# Fitting a minibinder to a hemerythrin domain

A phenylalanine sits on one helix of this target, a large oily ring with acidic side chains close by. The target is a hemerythrin domain-containing protein from a Vulcanimicrobiota bacterium, and the sequence shown may be just one domain of it.

Target: MQIDTTLLPARGNDAAEILRNDHNVIKSLLRDLTTASGSQRQRVMEQLKGVLTIHNATEENLVYPALNKVAGSKMEADHLYHETAEADVLLFELDSMLKESDSSDFGAKAEKFQKAVLAHIDEEENKALPRLQENADPEKARALTESVREFRNALHFETTAV

Starting minibinder, 73 residues: MEELLEDLEIREEFPDEDNEDLKEFIKFAYDAIRKFEKGDNKPLKEAFRKYKGSDDPEVLRLMHLVIFVLLSR

Predicted structure:
Amino acid sequence: MQIDTTLLPARGNDAAEILRNDHNVIKSLLRDLTTASGSQRQRVMEQLKGVLTIHNATEENLVYPALNKVAGSKMEADHLYHETAEADVLLFELDSMLKESDSSDFGAKAEKFQKAVLAHIDEEENKALPRLQENADPEKARALTESVREFRNALHFETTAV
Amino acid sequence: MEELLEDLEIREEFPDEDNEDLKEFIKFAYDAIRKFEKGDNKPLKEAFRKYKGSDDPEVLRLMHLVIFVLLSR
Repeated sequence: MQIDTTLLPARGNDAAEILRNDHNVIKSLLRDLTTASGSQRQRVMEQLKGVLTIHNATEENLVYPALNKVAGSKMEADHLYHETAEADVLLFELDSMLKESDSSDFGAKAEKFQKAVLAHIDEEENKALPRLQENADPEKARALTESVREFRNALHFETTAV
Repeated sequence: MEELLEDLEIREEFPDEDNEDLKEFIKFAYDAIRKFEKGDNKPLKEAFRKYKGSDDPEVLRLMHLVIFVLLSR
């Protein structure tokens, strides 16, 4: 299965900066989602689904495994995995509501989703990413950055190679 | 969707025998997705609710892939 990662290009000089720039895009889309109505909800949702899929896959496959290798960071990495999974489920539920034309609870669920993702982003930027940067040797830090760039430029999920 | 189901079948045939939670999720997900295609979304919703609390990163990464494929439909 191939993902068009040009939806979220790698902008930044290192992995942490790239992820912080991703977060700015995500925050903007979350604001748009919670203020949107009618057909705007579907348009914002299509963008958000693509961006979050790429961003969360980057974190789950590359960033969180690297954090887990940092001494004393396993519990934080596990927590971040759980937060991402919660967010993915909420995103699926919001998308299902739009596909079923069920708008009765969409606004409240979109606000819950926004709060969860913003809290997750805040934890990453203020705790997890600083810890990863502080404790990674320079060669491992460069390798992680290179992996993120490769993921964003030409990486796709292979159904046979996991 | 077809690629996802084939991937799950391959993983079921060649499982990580040391990871029982992942094996369980793969079987449950496969059945739940098949029922979802036929209009019964309850097993899939139950699977997501149950496994989002997993302590196994492999389960959570695969769940993300499943959700991504479903979101792309």

That phenylalanine is the target's F92. The starting binder met it with F36, L44, F48, L70 and L71, while its fourth helix made most of the other contacts. Every structure and binding effect here was computed, and none was measured. A script chose the mutations, and each variant was compared with the parent, the best design up to that point.

## 1. S72N

After S72N, the predicted affinity was about the same. Near the end of binder helix 4, serine had made no lasting contact, whereas the longer asparagine touched target M1 and hydrogen-bonded to target T53. The binder's H64 lost its contacts with T53, so gains and losses may have cancelled. The parent stayed.

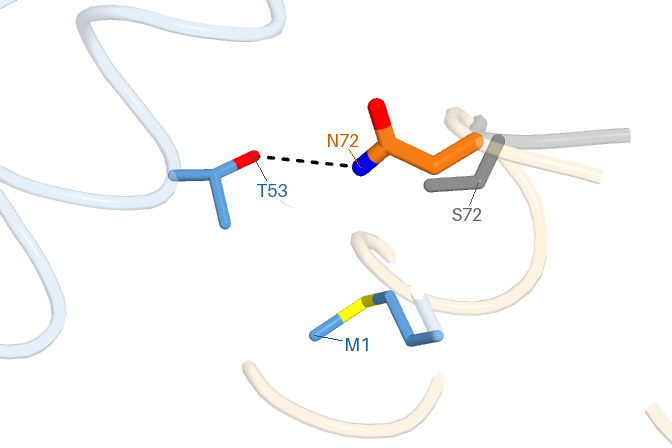
S72N beside target M1 and T53, with the old side chain in gray, the new one in orange and target residues in blue. Throughout, dashed lines are the polar contacts of just the one model drawn; only those that persist from model to model count as bonds in the text.

## 2. F68A

The F68A variant gave a large gain in predicted affinity. The ring on helix 4 had leaned against target M1, I3 and T53, while alanine touched only T53. Lost contacts alone don't explain a gain, but the ring may have been too bulky for the helix to settle comfortably. This variant became the parent.

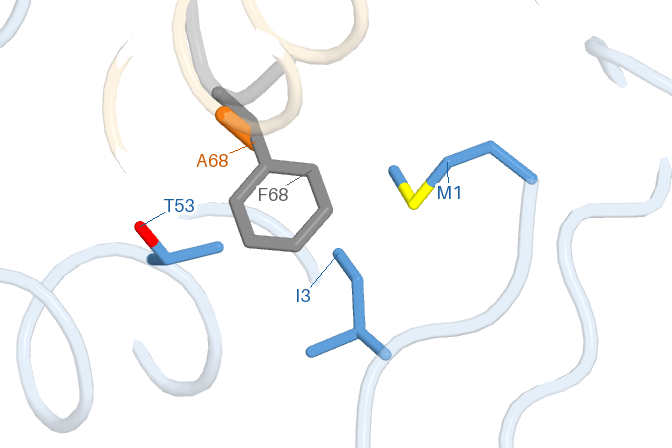
F68A with target M1, I3 and T53.

## 3. I10Q+F48M+L60F+R61L

Introducing I10Q+F48M+L60F+R61L brought a steep decline in predicted binding. In the parent, F48 had rested on target V89 and F92, L60 and R61 had both engaged target Y81, and I10 had no regular partner. The variant could not be placed reliably on the target, leaving no new contacts to interpret, and was dropped.

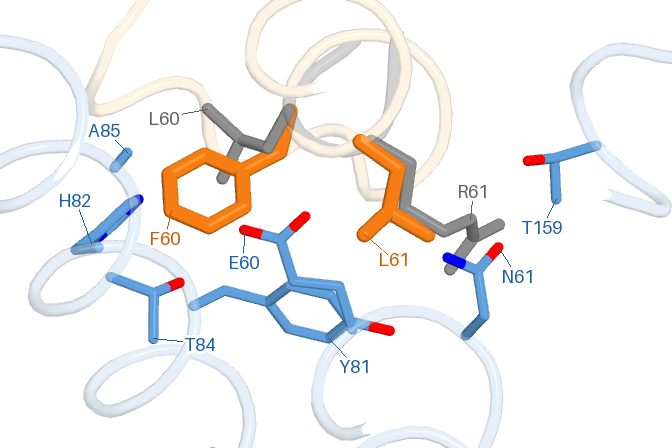
L60F and R61L laid onto the earlier design's pose, near target E60, N61, Y81 and H82.

## 4. K45L+P57V+H64M+S72N

K45L+P57V+H64M+S72N was predicted to strengthen binding. On helix 3, leucine reached target F92, where lysine had made no consistent contact. On helix 4, V57 kept proline's contact with target Y81 and added D78. M64 gave up histidine's hydrogen bonds to target D88 and the T53 backbone, lying instead against E60, T84 and A85. N72 again bonded to target T53.

Extra nonpolar packing plausibly helped, though no single mutation can take the credit. All four were carried forward in the new parent.

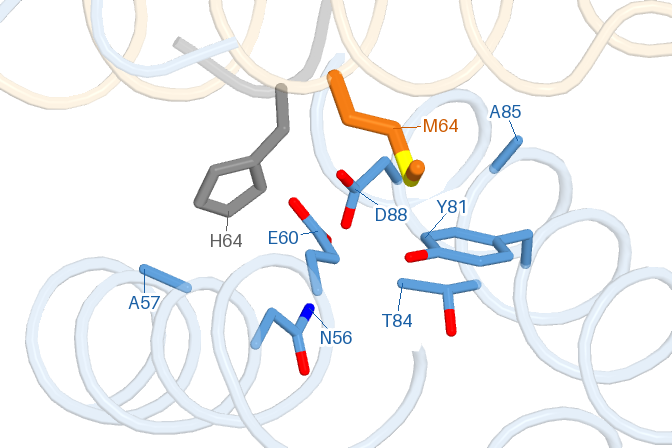
H64M among target E60, T84, A85 and D88.

## 5. R61M

According to the prediction, R61M made the binder no better or worse at holding the target. Arginine had hydrogen-bonded to target N61 and leaned on Y81. Methionine lost the bond, kept Y81 and touched target E60, suggesting that a long uncharged chain can serve here too. The parent kept R61.

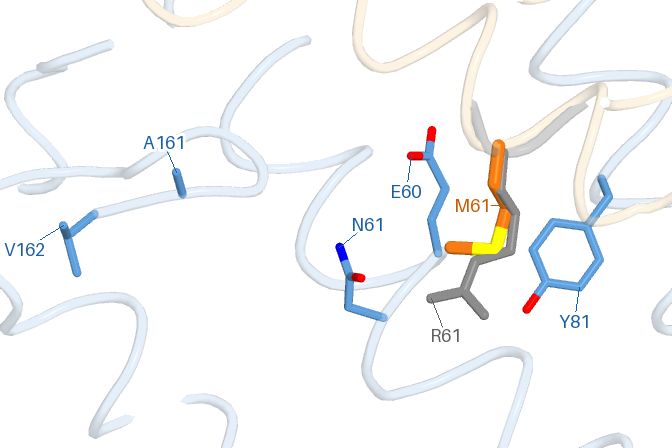
R61M near target E60, N61 and Y81.

## 6. E3L+L44E+L60K+L62V

The binder with E3L+L44E+L60K+L62V fell far below the parent in predicted binding. E3 and L62 had made little or no target contact, but L44 had pressed against target F92, and L60 against Y81 and H82. No dependable pose emerged. Putting charges where two leucines had covered rings is a plausible cause, and the variant was set aside.

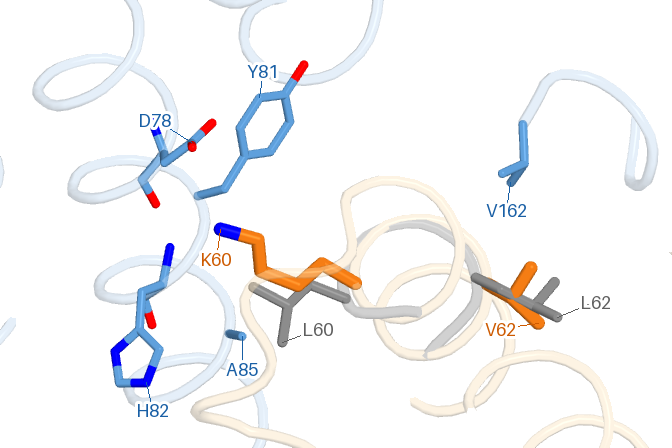
L60K and L62V laid onto the earlier design's pose, near target Y81, H82 and V162.

## 7. K52E+G53A+R61E+A68V

After K52E+G53A+R61E+A68V, the predicted affinity was much lower. K52 on helix 3 had formed a salt bridge with target E86, which glutamate only grazed. E61 lost the hydrogen bond to target N61, A53 found no partner, and V68 touched target M1. Two positive-to-negative swaps probably suited this acidic surface poorly. None of the mutations was kept.

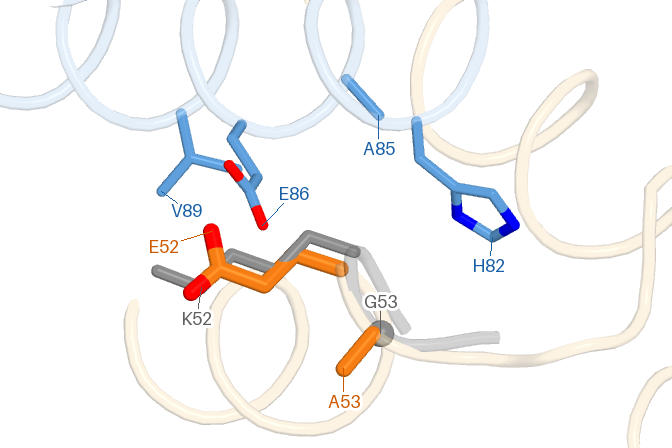
K52E and G53A near target H82, E86 and V89.

## 8. D7N+R49H+K52Y+G53N

The D7N+R49H+K52Y+G53N variant showed a loss of predicted affinity. H49 replaced arginine's salt bridge to target E93 with a hydrogen bond, and Y52 touched target E86 without lysine's charge pairing. N53 and the backbone of Y52 bonded to target H82, while position 7 shifted from target T159 to V162. The new bonds apparently did not make up for the salt bridges, and the parent stayed.

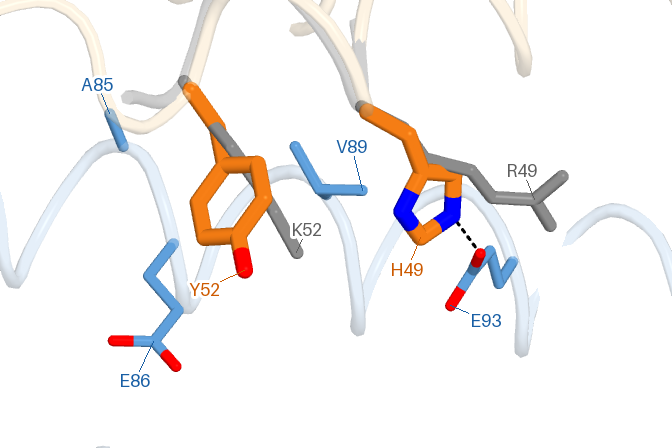
K52Y and R49H with target E86, V89 and E93.

## 9. D7E+F48L+G53F+V57T

Introducing D7E+F48L+G53F+V57T produced a sharp drop in predicted binding. L48 still met target V89 and F92, but E7 lost target T159, T57 lost D78, and the bulky F53 found nothing to hold. The binder's K52 also lost its salt bridge to target E86, perhaps disturbed by its new neighbor. The variant was discarded.

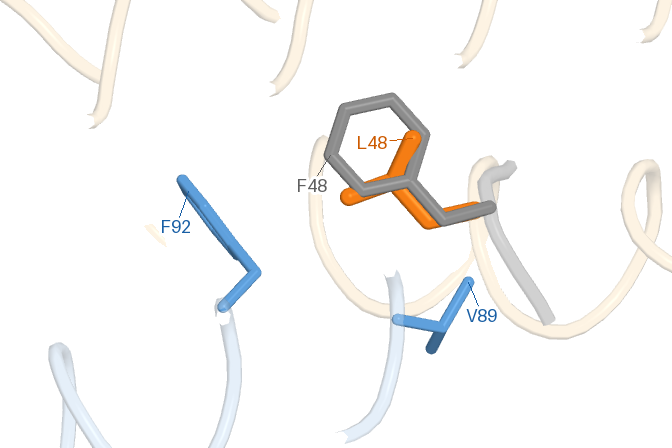
F48L against target V89 and F92.

## 10. M64P

M64P was predicted to weaken binding severely. Methionine had lain against target E60, T84 and A85, and with proline there was no trustworthy pose. Proline cannot donate the backbone hydrogen bond a helix needs, so it probably distorted the middle of helix 4. M64 stayed.

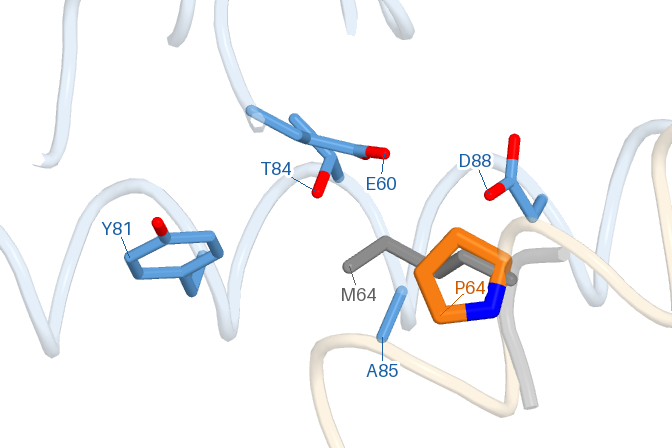
M64P with target E60, T84 and A85.

## 11. I67F

According to the prediction, I67F made the binder much worse at holding the target. Both side chains touched target D88, V89 and F92, so these contacts don't explain the result. Nearby, binder F48 lost target V89 and M64 lost T84, hinting that the ring crowded its neighbors. The mutation was dropped.

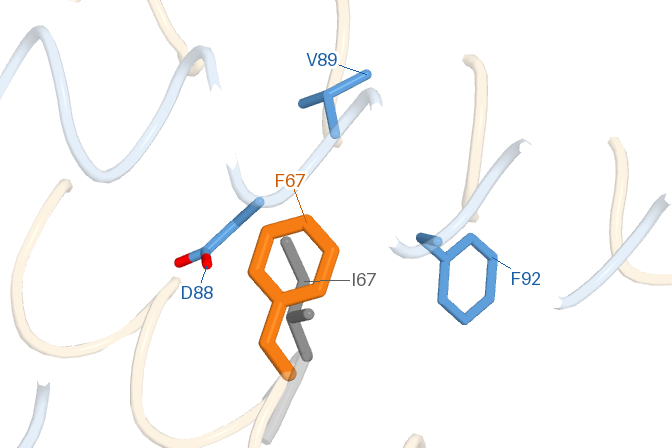
I67F against target D88, V89 and F92.

## 12. I67L

The binder with I67L underperformed the parent in predicted binding. Leucine kept target D88 and F92 but lost V89. It is the same size as isoleucine and branches farther from the backbone, so this spot seems to select for shape as well as size. I67 stayed.

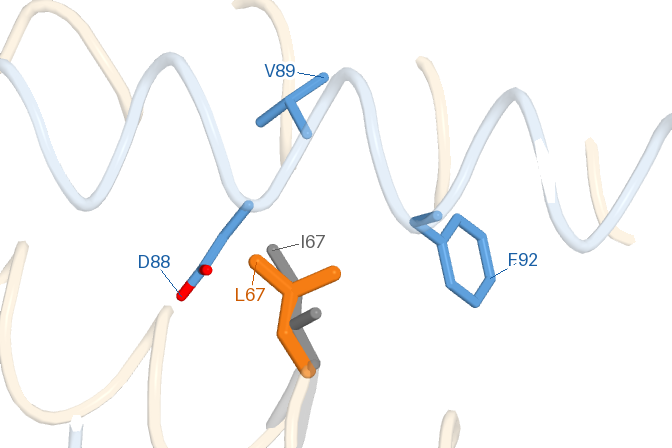
I67L beside target D88, V89 and F92.

## 13. V57I+R61E+A68G+N72K

After V57I+R61E+A68G+N72K, the predicted affinity was far lower. I57 kept valine's partners, but E61 lost target N61 and hardly reached Y81. G68 lost alanine's faint contacts and may have loosened the helix. K72 traded the hydrogen bond to target T53 for packing and a backbone bond with M1. The binder's K52 also lost its salt bridge. With no single cause isolated, the parent remained.

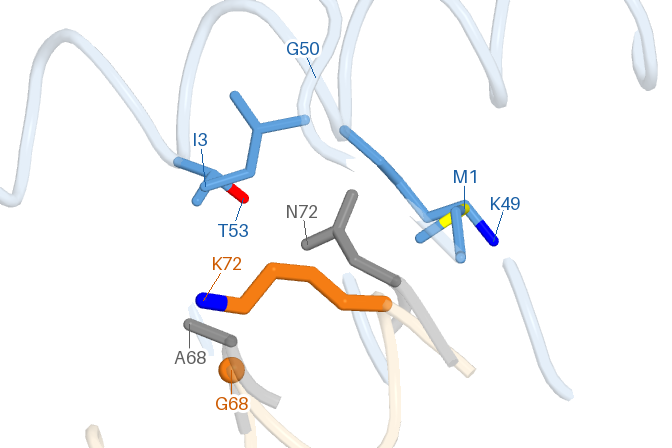
N72K and A68G near target M1 and T53.

## 14. R11L+F48I+L60F+R61F

The R11L+F48I+L60F+R61F variant showed a large loss of predicted affinity. The binder shifted, with I48 reaching target A85 and D88 as well as V89 and F92. F60 swapped target H82 for E60, while L11 and F61 had no stable partners. Binder R49 moved its salt bridge from target E93 to E86. These side chains may not have fitted the original pose, and none was kept.

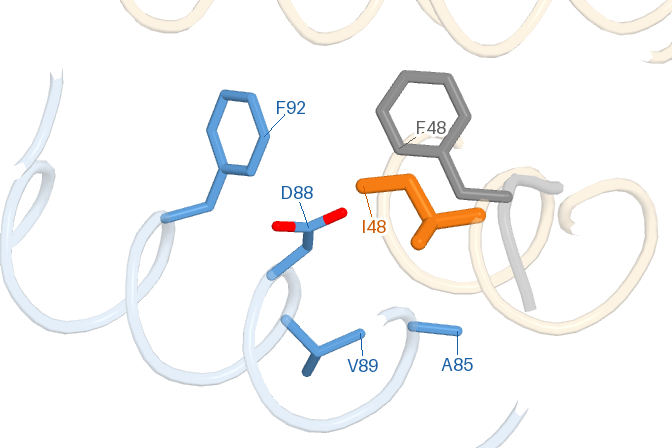
F48I with target A85, D88, V89 and F92, the old binder laid onto the new pose.

## 15. L44M+L60I+R61E+L71M

Introducing L44M+L60I+R61E+L71M led to a heavy decline in predicted binding. M44 still met target F92, and M71 kept leucine's contacts except for target D95. The larger change was at target Y81, which lost binder positions 57 and 60 and was only brushed by E61. Uncovering that ring may have been costly. The parent stayed.

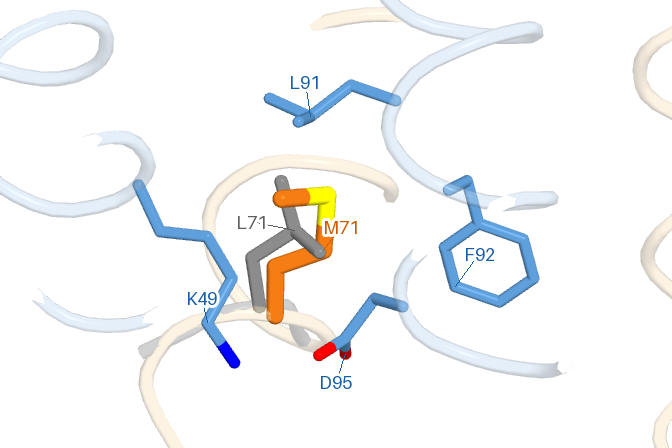
L71M among target K49, L91, F92 and D95.

## 16. N41S

N41S was predicted to leave binding essentially unchanged. On helix 3, both asparagine and serine hydrogen-bonded to target E100, so either small polar side chain seemed adequate. The parent kept N41.

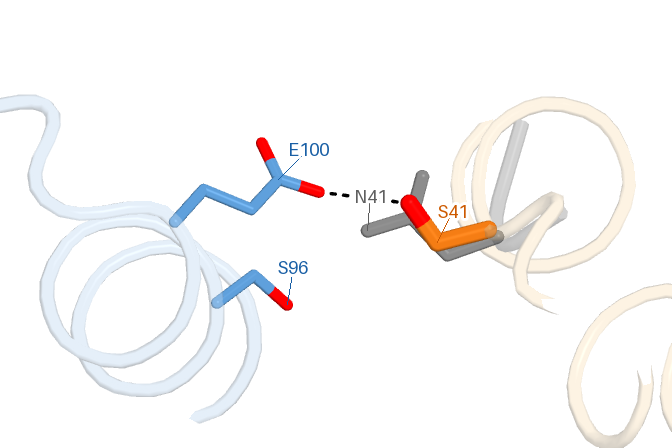
N41S near target S96 and E100.

## 17. L65Q

According to the prediction, L65Q held the target about as well as the parent did. Leucine had rested on T159 and V162 in the target's terminal loop, which glutamine only skimmed. That packing apparently mattered little, and L65 stayed.

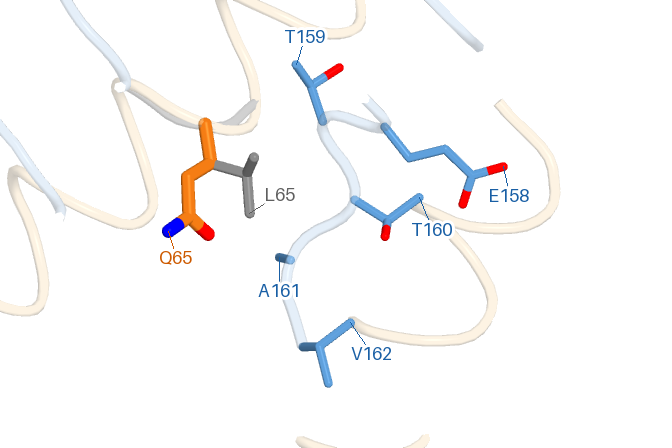
L65Q beside target T159, T160, A161 and V162.

## What this target wants

The best design was variant 4, carrying K45L+P57V+H64M+F68A+S72N, and it was predicted to bind far better than the start.

Final sequence: MEELLEDLEIREEFPDEDNEDLKEFIKFAYDAIRKFEKGDNKPLLEAFRKYKGSDDVEVLRLMMLVIAVLLNR

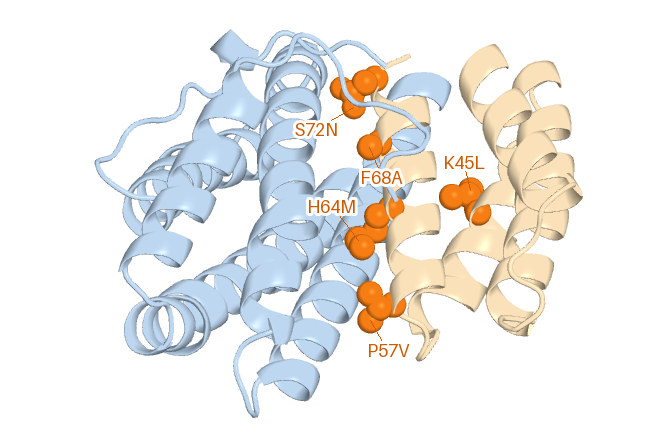
The whole final complex, with the target in pale blue, the binder in pale orange and side chains changed from the start as orange spheres.

The predictions favor a nonpolar cover over target V89 and F92, supplied by binder F36, L44, L45, F48, I67, L70 and L71. The clearest single-residue preferences were isoleucine at 67, over leucine or phenylalanine, and alanine at 68, over phenylalanine. Farther along, the best design placed V57 and L60 on target Y81, and M64 against target T84 and A85.

At the edges, the predictions favor positive R49 and K52 opposite target E93 and E86, although those residues were only changed alongside others. There was latitude for asparagine or serine at binder position 41, arginine or methionine at 61, and leucine or glutamine at 65.

The predictions argue against proline at 64 and aromatic bulk at 67 or 68. Less certainly, since the mutations came in groups, they discourage glutamate at 52 or 61 and charges in place of L44 and L60.